Engineer: The target is an HPt domain-containing protein from Desulfurobacterium: MFDYSMDRLDKDRIKKAALDYLLSMEFDRDTAEMIANTGVENLKENIEELIQTLNGGDFQKAADVAHTIKGILWNMGLQEEGSLFKKVQLALLDGAPEDILKGSLVKALNSISK

The starting design is a 67-residue minibinder: MSEEEARRRLEQLSEDMDKFLEAFAAYVRREVEEGEDVEEAIEGGGPFVIRVHNRFLERMREVLAAA

Co-folded model of the target and the binder:
Amino acid sequence: MFDYSMDRLDKDRIKKAALDYLLSMEFDRDTAEMIANTGVENLKENIEELIQTLNGGDFQKAADVAHTIKGILWNMGLQEEGSLFKKVQLALLDGAPEDILKGSLVKALNSISK
Amino acid sequence: MSEEEARRRLEQLSEDMDKFLEAFAAYVRREVEEGEDVEEAIEGGGPFVIRVHNRFLERMREVLAAA
Repeated sequence: MFDYSMDRLDKDRIKKAALDYLLSMEFDRDTAEMIANTGVENLKENIEELIQTLNGGDFQKAADVAHTIKGILWNMGLQEEGSLFKKVQLALLDGAPEDILKGSLVKALNSISK
Repeated sequence: MSEEEARRRLEQLSEDMDKFLEAFAAYVRREVEEGEDVEEAIEGGGPFVIRVHNRFLERMREVLAAA
């Protein structure tokens, strides 16, 4: 059973990093805030789905969700964090042992946590 | 809101929509340069890009409704 409290998600740090990235690309501030907010919302939803699919044993779906999380993070300028979720995706696709998968997941989740 | 202000805001939204798509294209290019399959790179980022695009459309509708 995988457990993650959504209260741990560091939404403010993620939003700040995304906003800084988007402003560096010269987006209008209102637009950059819209994109950053959309990204944090989308990220939260996909983390919830990742945990649900993992606990339900649907590892193919979980891998698809990890891939989506990577895409959200990379398009918001959080490349290191996204790479950690890419490793989660690959571990799921490779059928990694549960302890390897858990270690990969903890590392990825910690990178976006308070 | 005046028609002139609405026109300016629509133009800004359109420019930023284009810029966001260019940023996505740059992300895909970086993925491919690092060895990712093009289709996989698009699929990883695509859902987010679609969601943001829908937010742009919502903003455009709000501007038109206020004009």

Analyst: All structures and shifts in binding here are computed, not measured, and reflect how a structure prediction rates each variant's interface.

Engineer: The first round is K19R+E31Q, in the binder's first helix. Lys19 hydrogen-bonds to the target's Glu26 backbone and rests on its Phe27, while Glu31 pairs with target Lys70 and lies against Trp74. Does the variant bind more or less avidly?

Analyst: Apparently neither; predicted binding is about the same, so the starting design remains the parent. Arg19 bonds to the backbone of target Met25 instead, and Gln31 keeps the Trp74 contact without the salt bridge, suggesting that bridge is dispensable.

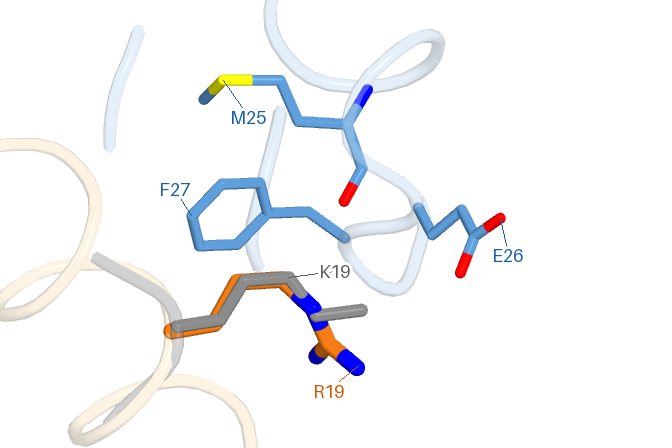
K19R beside target Met25, Glu26 and Phe27, with the old side chain gray, the new one orange and target residues blue. Each close-up shows one of several predicted models, with close polar atoms joined by dashes; the text counts only contacts that most of the models share.

Engineer: In E15R+G44S, binder Glu15 has no steady target contact, and Gly44, in the second helix, grazes target His67, Thr68 and Gly71. Does the binder become less sticky?

Analyst: No, it is predicted to be stickier, and both changes enter the parent. Ser44 settles against target His67, while Arg15 stays off the interface. The serine may fill a small gap, though the charge reversal could also suit the target's acidic residues.

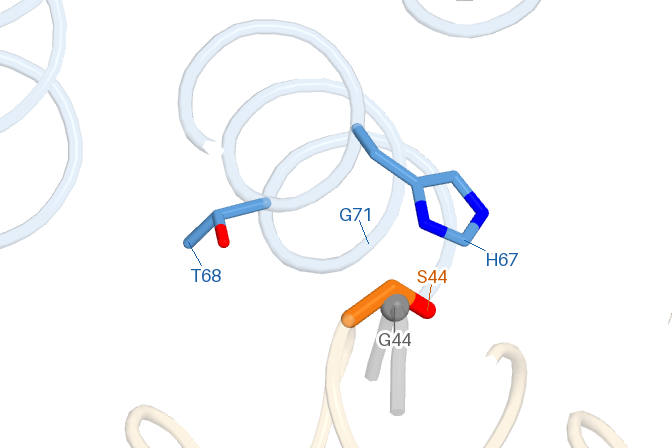
G44S with target His67, Thr68 and Gly71.

Engineer: A41L+R55H alters the second helix. Binder Ala41 makes no steady contact; Arg55 lies on target Met34 and forms a salt bridge with target Glu41. In which direction does this push binding?

Analyst: Downward, in the prediction. Leu41 only brushes target His67 and Lys70. His55 meets target Met34 and Thr38 but loses the bridge, a plausible cost of a shorter, mostly neutral side chain.

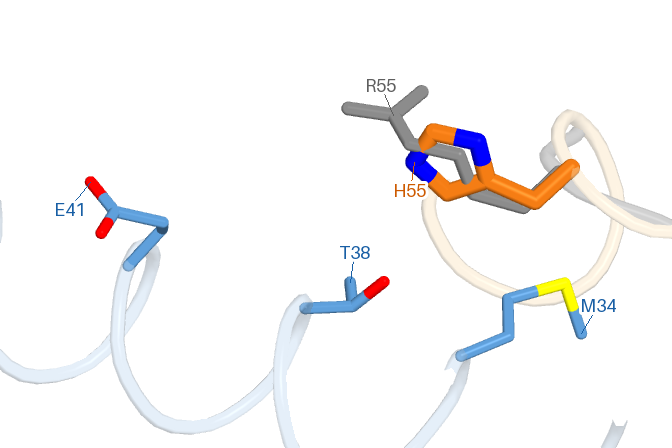
R55H with target Met34, Thr38 and Glu41.

Engineer: In the first helix, Gln12 rests against target Asp28 and Leu13 skims target Thr31. Would Q12R+L13H be expected to raise or lower binding relative to the parent?

Analyst: Lower it, most likely. Arg12 hardly reaches Asp28, His13 has no steady contact, and binder Asp16 loses its hydrogen bond to the Asp28 backbone. The pair may unsettle the fit against this target loop.

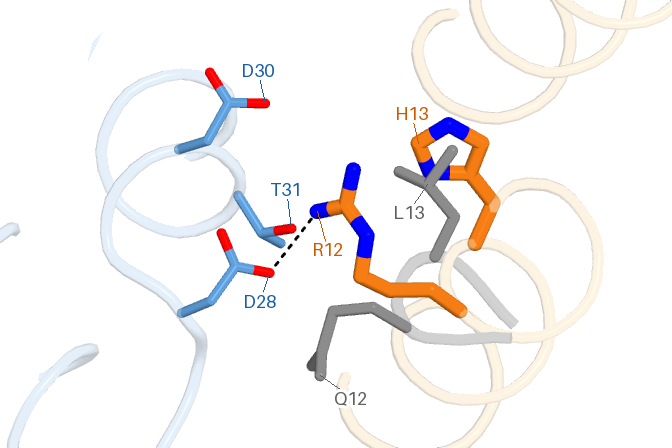
Q12R+L13H with target Asp28, Asp30 and Thr31.

Engineer: Binder Phe20, in the first helix, sits against target Phe27 and Ile35, while Glu40, in the second, just reaches target His67. Is binding gained or reduced with F20W+E40I?

Analyst: Greatly reduced, by the prediction. The binder cannot be placed reliably, so there are no new contacts to read. Tryptophan may be too bulky for that hydrophobic patch, but the changes are not separated.

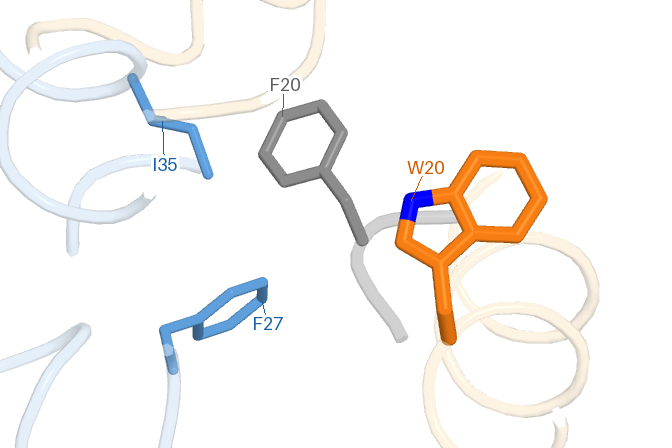
F20W laid onto the parent's pose, with target Phe27 and Ile35.

Engineer: G45H+R59A replaces second-helix Gly45, lightly touching target Gly71 and Asn75, and Arg59, which leans on target Met34. Is binding more or less avid?

Analyst: Less avid, the prediction suggests. His45 hydrogen-bonds to Asn75 and binder Tyr27 gains bonds to target Tyr21 and the Trp74 backbone, while Ala59 loses contact. Despite the new bonds, a ring in place of glycine may hinder close approach.

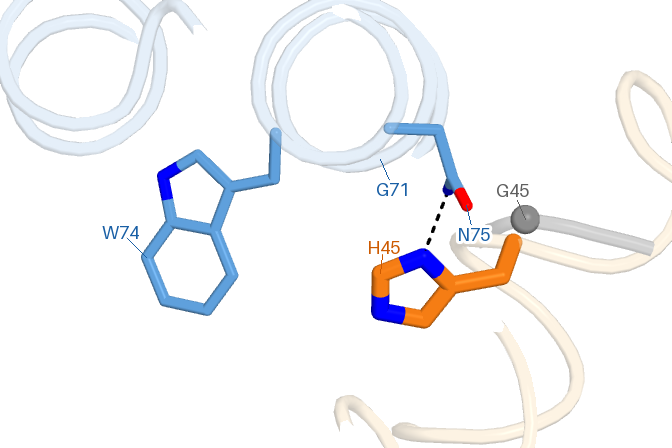
G45H with target Gly71, Trp74 and Asn75.

Engineer: Binder Glu31 still contacts target Lys70 and Trp74, and second-helix Phe56 covers target Thr31 and Met34. With E31V+F56W, does the binder become less sticky?

Analyst: Yes, far less, as modelled. Val31 keeps only Trp74, Trp56 scarcely meets Met34, and binder Phe48 loses target Ile72. Since losing the Lys70 bridge is tolerated in the first round, an oversized ring at 56 is the likelier cause.

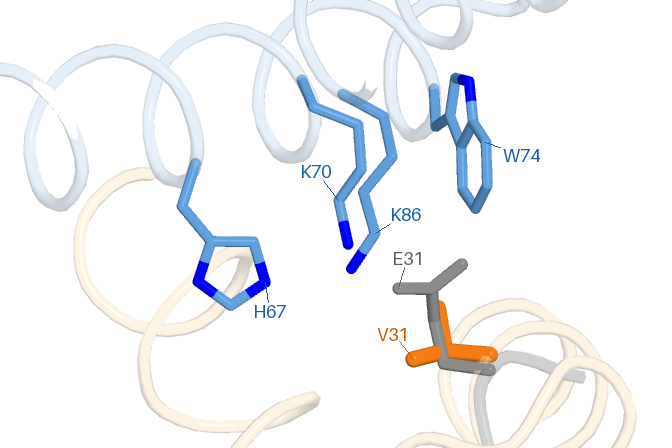
E31V with target His67, Lys70, Trp74 and Lys86.

Engineer: Phe48, in the second helix, nestles among target Thr38, Gly39, Ile72, Asn75 and Met76, and Arg59 touches target Met34. Which way does F48H+R59G push binding?

Analyst: Sharply downward, in the prediction. His48 makes only glancing contacts and Gly59 no steady ones. A smaller, polar ring probably fills this largely nonpolar pocket poorly, and glycine may also weaken the helix.

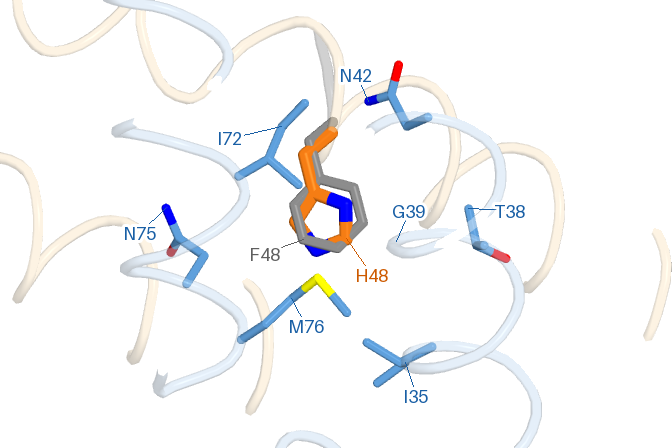
F48H with target Thr38, Gly39, Ile72, Asn75 and Met76.

Engineer: Glu36, in the binder's loop, hydrogen-bonds to target His67 and pairs with target Lys86. Second-helix Val52 sits on target Ile35 and Thr38. Should E36K+V52A raise or lower binding?

Analyst: It is expected to lower it greatly. Lys36 puts a positive charge beside Lys86, and Ala52 only grazes target Met34 and Thr38. Repulsion and lost hydrophobic packing could both contribute.

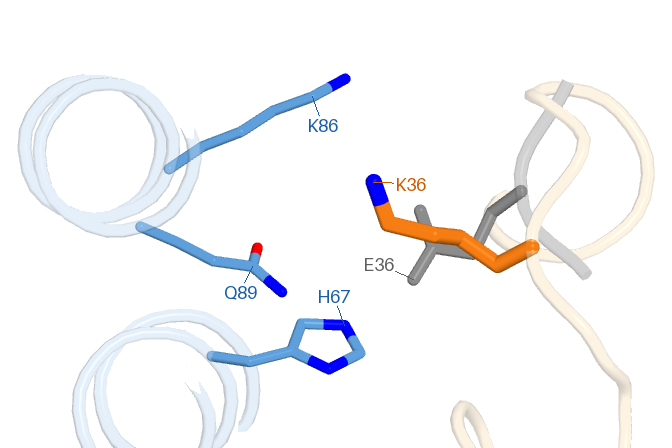
E36K with target His67, Lys86 and Gln89.

Engineer: Binder Gln12 touches target Asp28. A turn along, Asp16 lies against target Phe27 and hydrogen-bonds to target Thr31 and the Asp28 backbone. Is binding gained or reduced with Q12Y+D16G?

Analyst: Reduced, as computed. Tyr12 gains a hydrogen bond to Asp28, but Gly16 retains only a faint contact with Phe27, and binder Lys19 loses its bond to target Glu26. The tyrosine probably cannot make up for the aspartate's network.

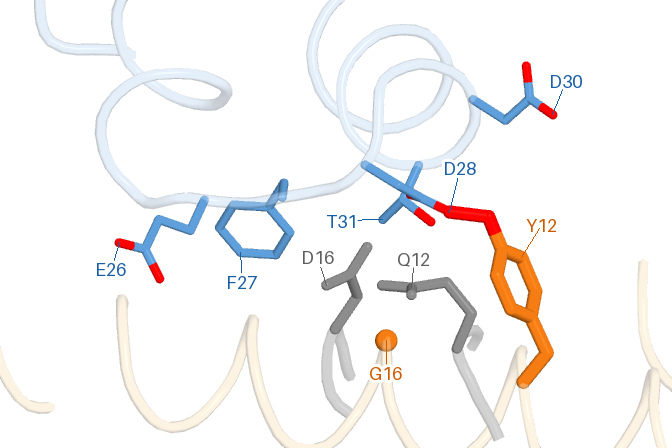
Q12Y+D16G with target Glu26, Phe27, Asp28 and Thr31.

Engineer: D18V+E31Q changes first-helix Asp18, which has no steady target contact, and Glu31, the partner of target Lys70 and Trp74. Does the binder hold on more or less avidly?

Analyst: More avidly, the prediction says, and both changes join the parent. Gln31 keeps Trp74 and hydrogen-bonds to Lys70, which now also engages binder Tyr27 and Glu36. That network may help, but E31Q brings no gain alongside K19R, so Val18, though off the interface, or the parent's earlier changes may matter.

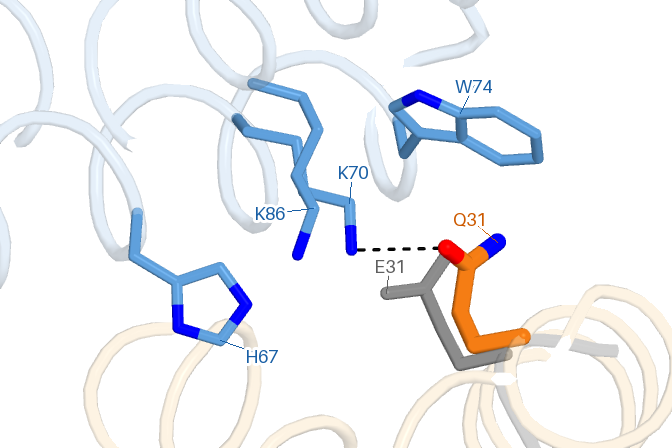
E31Q with target His67, Lys70, Trp74 and Lys86.

Engineer: First-helix Arg9 brushes target Asp30, and binder Ser44 rests on target His67. Does R9N+S44N make the binder less sticky?

Analyst: Yes, less sticky in the prediction. Asn9 loses contact, and although Asn44 adds a hydrogen bond to His67, binder Tyr27 loses its bond to target Lys70. Asparagine may fit less neatly, or the arginine's attraction to Asp30 may be missed.

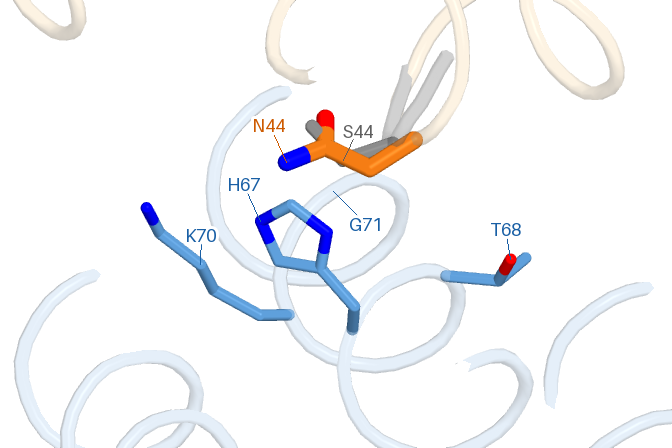
S44N with target His67, Thr68, Lys70 and Gly71.

Engineer: First-helix Arg30 lies against target Trp74, and binder Arg59 against target Met34. Where does R30E+R59A push binding?

Analyst: Nowhere much; predicted binding stays put, as does the parent. Glu30 still meets Trp74, and Ala59 just skims Met34. Neither arginine seems essential, which points toward His45 in the earlier G45H+R59A loss.

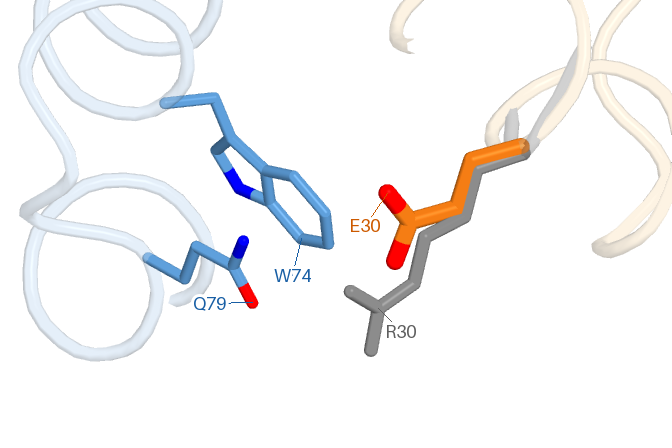
R30E with target Trp74 and Gln79.

Engineer: F20L+S44A revisits binder Phe20, on target Phe27 and Ile35, and Ser44, on target His67. Would it raise or lower binding?

Analyst: Lower it a great deal, by the prediction. Ala44 keeps His67, but Leu20 loses Ile35 and hardly reaches Phe27, and binder Lys19 loses its bonds to the target backbone. The phenyl ring probably anchors this region, as both smaller and larger replacements accompany steep drops.

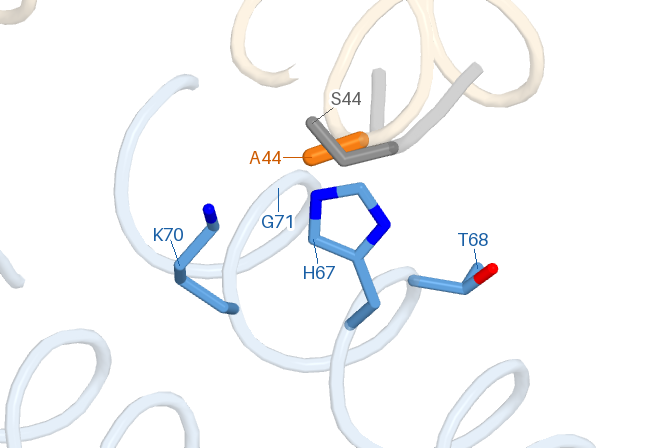
S44A with target His67, Thr68, Lys70 and Gly71.

Engineer: Binder Glu40 grazes target His67, and Arg55 contacts target Met34 and Glu41. Is binding gained or reduced with E40R+R55L?

Analyst: Reduced, as modelled. Arg40 pairs with target Asp64 and rests on His67, but binder Glu36 loses target Lys86. Leu55, like histidine before it, meets target Met34 and Thr38 without bridging to Glu41, again suggesting that the positive charge matters.

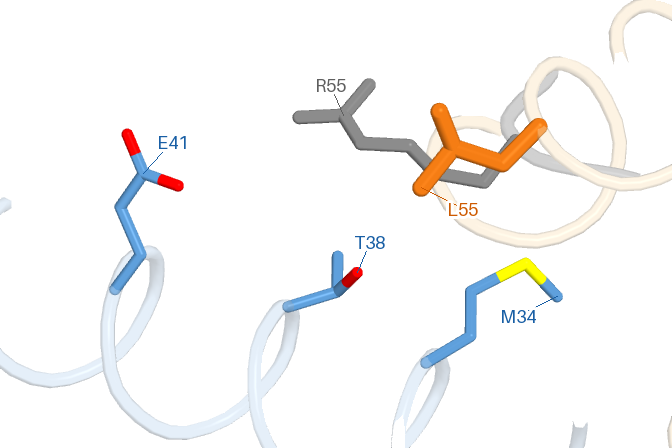
R55L with target Met34, Thr38 and Glu41.

Engineer: Binder Gln31 bonds to target Lys70 and touches Trp74, while Gly45 sits near target Gly71 and Asn75. In which direction does Q31M+G45S move binding?

Analyst: Downward, it is predicted. Met31 keeps Trp74 but loses the hydrogen bond. Ser45 presses on Gly71, and binder Phe48 loses target Met76, so even a small side chain at 45 may disturb the pocket. Either change could be responsible.

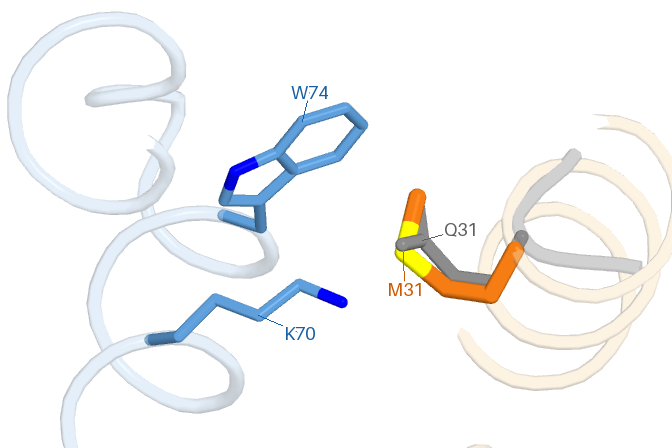
Q31M with target Lys70 and Trp74.

Engineer: In the first helix, Gln12 now hydrogen-bonds to target Asp28, and Phe24 lightly touches target Asn75. Would Q12R+F24H be expected to raise or lower binding?

Analyst: Lower it, most likely. Arg12 forms a salt bridge with Asp28 and His24 bonds to Asn75, so their own contacts don't explain the drop. Binder Tyr27, Arg30 and Arg51 lose target Lys70, Trp74 and Glu41 respectively, perhaps reflecting a shifted fit.

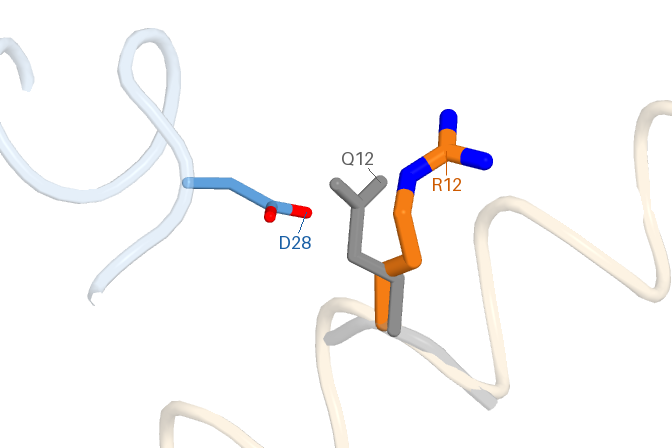
Q12R with target Asp28.

Engineer: Binder Lys19 bonds to the backbone of target Met25 and Glu26 and lies on Phe27; Arg30 rests on target Trp74. After K19M+R30Q, is binding more or less avid?

Analyst: Apparently neither; the prediction is about level, and the parent stays. Met19 loses the hydrogen bonds but keeps Phe27, and Gln30 keeps Trp74. Lying against these rings may matter more than carrying a charge.

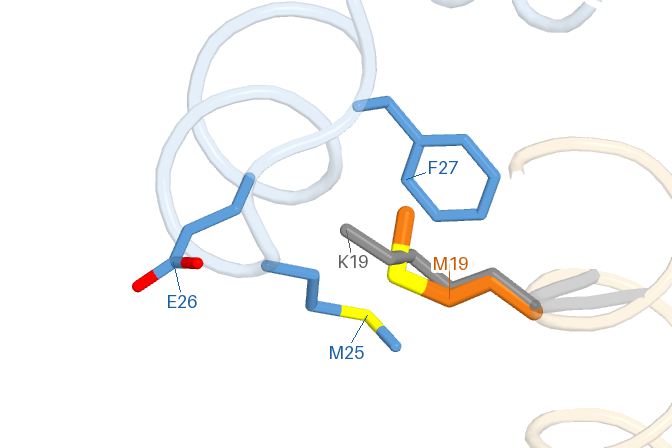
K19M with target Met25, Glu26 and Phe27.

Engineer: With binder Glu40 just reaching target His67 and Arg59 on target Met34, does E40S+R59K make the binder less sticky?

Analyst: No, about equally sticky as computed, so neither change is kept. Ser40 hydrogen-bonds to His67 and Lys59 preserves the Met34 contact. Both positions seem tolerant.

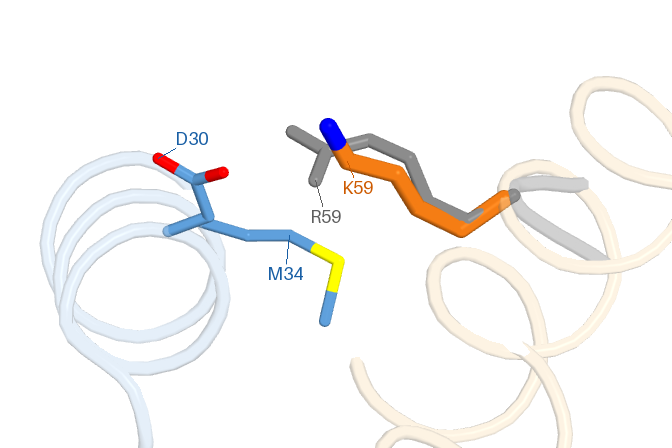
R59K with target Asp30 and Met34.

Engineer: Which design is best overall?

Analyst: The one carrying E15R+D18V+E31Q+G44S, which has a confidently modelled interface and is predicted to bind far better than the start: MSEEEARRRLEQLSRDMVKFLEAFAAYVRRQVEEGEDVEEAIESGGPFVIRVHNRFLERMREVLAAA

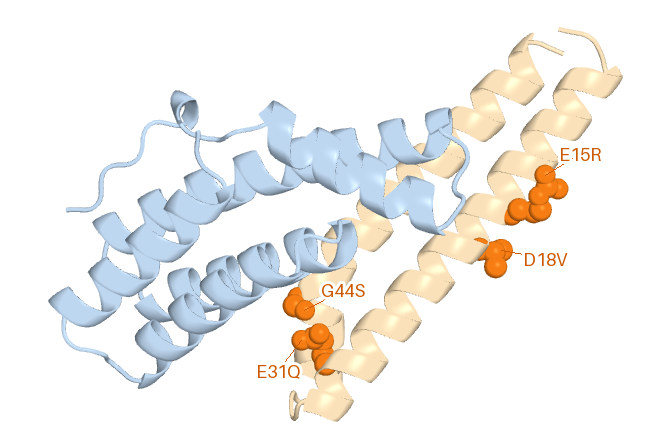
The final complex, with the target pale blue, the binder pale orange and the side chains that differ from the start as orange spheres.

Engineer: What does this target want from a binder?

Analyst: The predictions favor a closely fitted hydrophobic core: binder Phe20 on target Phe27 and Ile35, Phe48 in the pocket by target Ile72 and Met76, and Val52 and Phe56 along the target helix bearing Met34, Ile35 and Thr38.

Around that core, they favor binder Gln12 and Asp16 hydrogen-bonding at the target's Asp28 loop, and positive Arg51 and Arg55 facing the target's Glu41 and Glu45 patch. The target's Lys70 and Lys86 suit an acidic residue at binder position 36, with Tyr27 and Gln31 bonding to Lys70 and covering target Trp74. Small residues, serine at 44 and glycine at 45, suit the close approach to target His67 and Gly71.

Binder positions 19, 30, 40 and 59 look more forgiving. Because the changes come in pairs, each position's role is an inference, but the predictions argue against resizing the core side chains or making them polar, putting a positive charge at 36, removing the one at 55, or crowding 45. A new hydrogen bond or salt bridge often fails to improve predicted binding when existing contacts are lost along the way.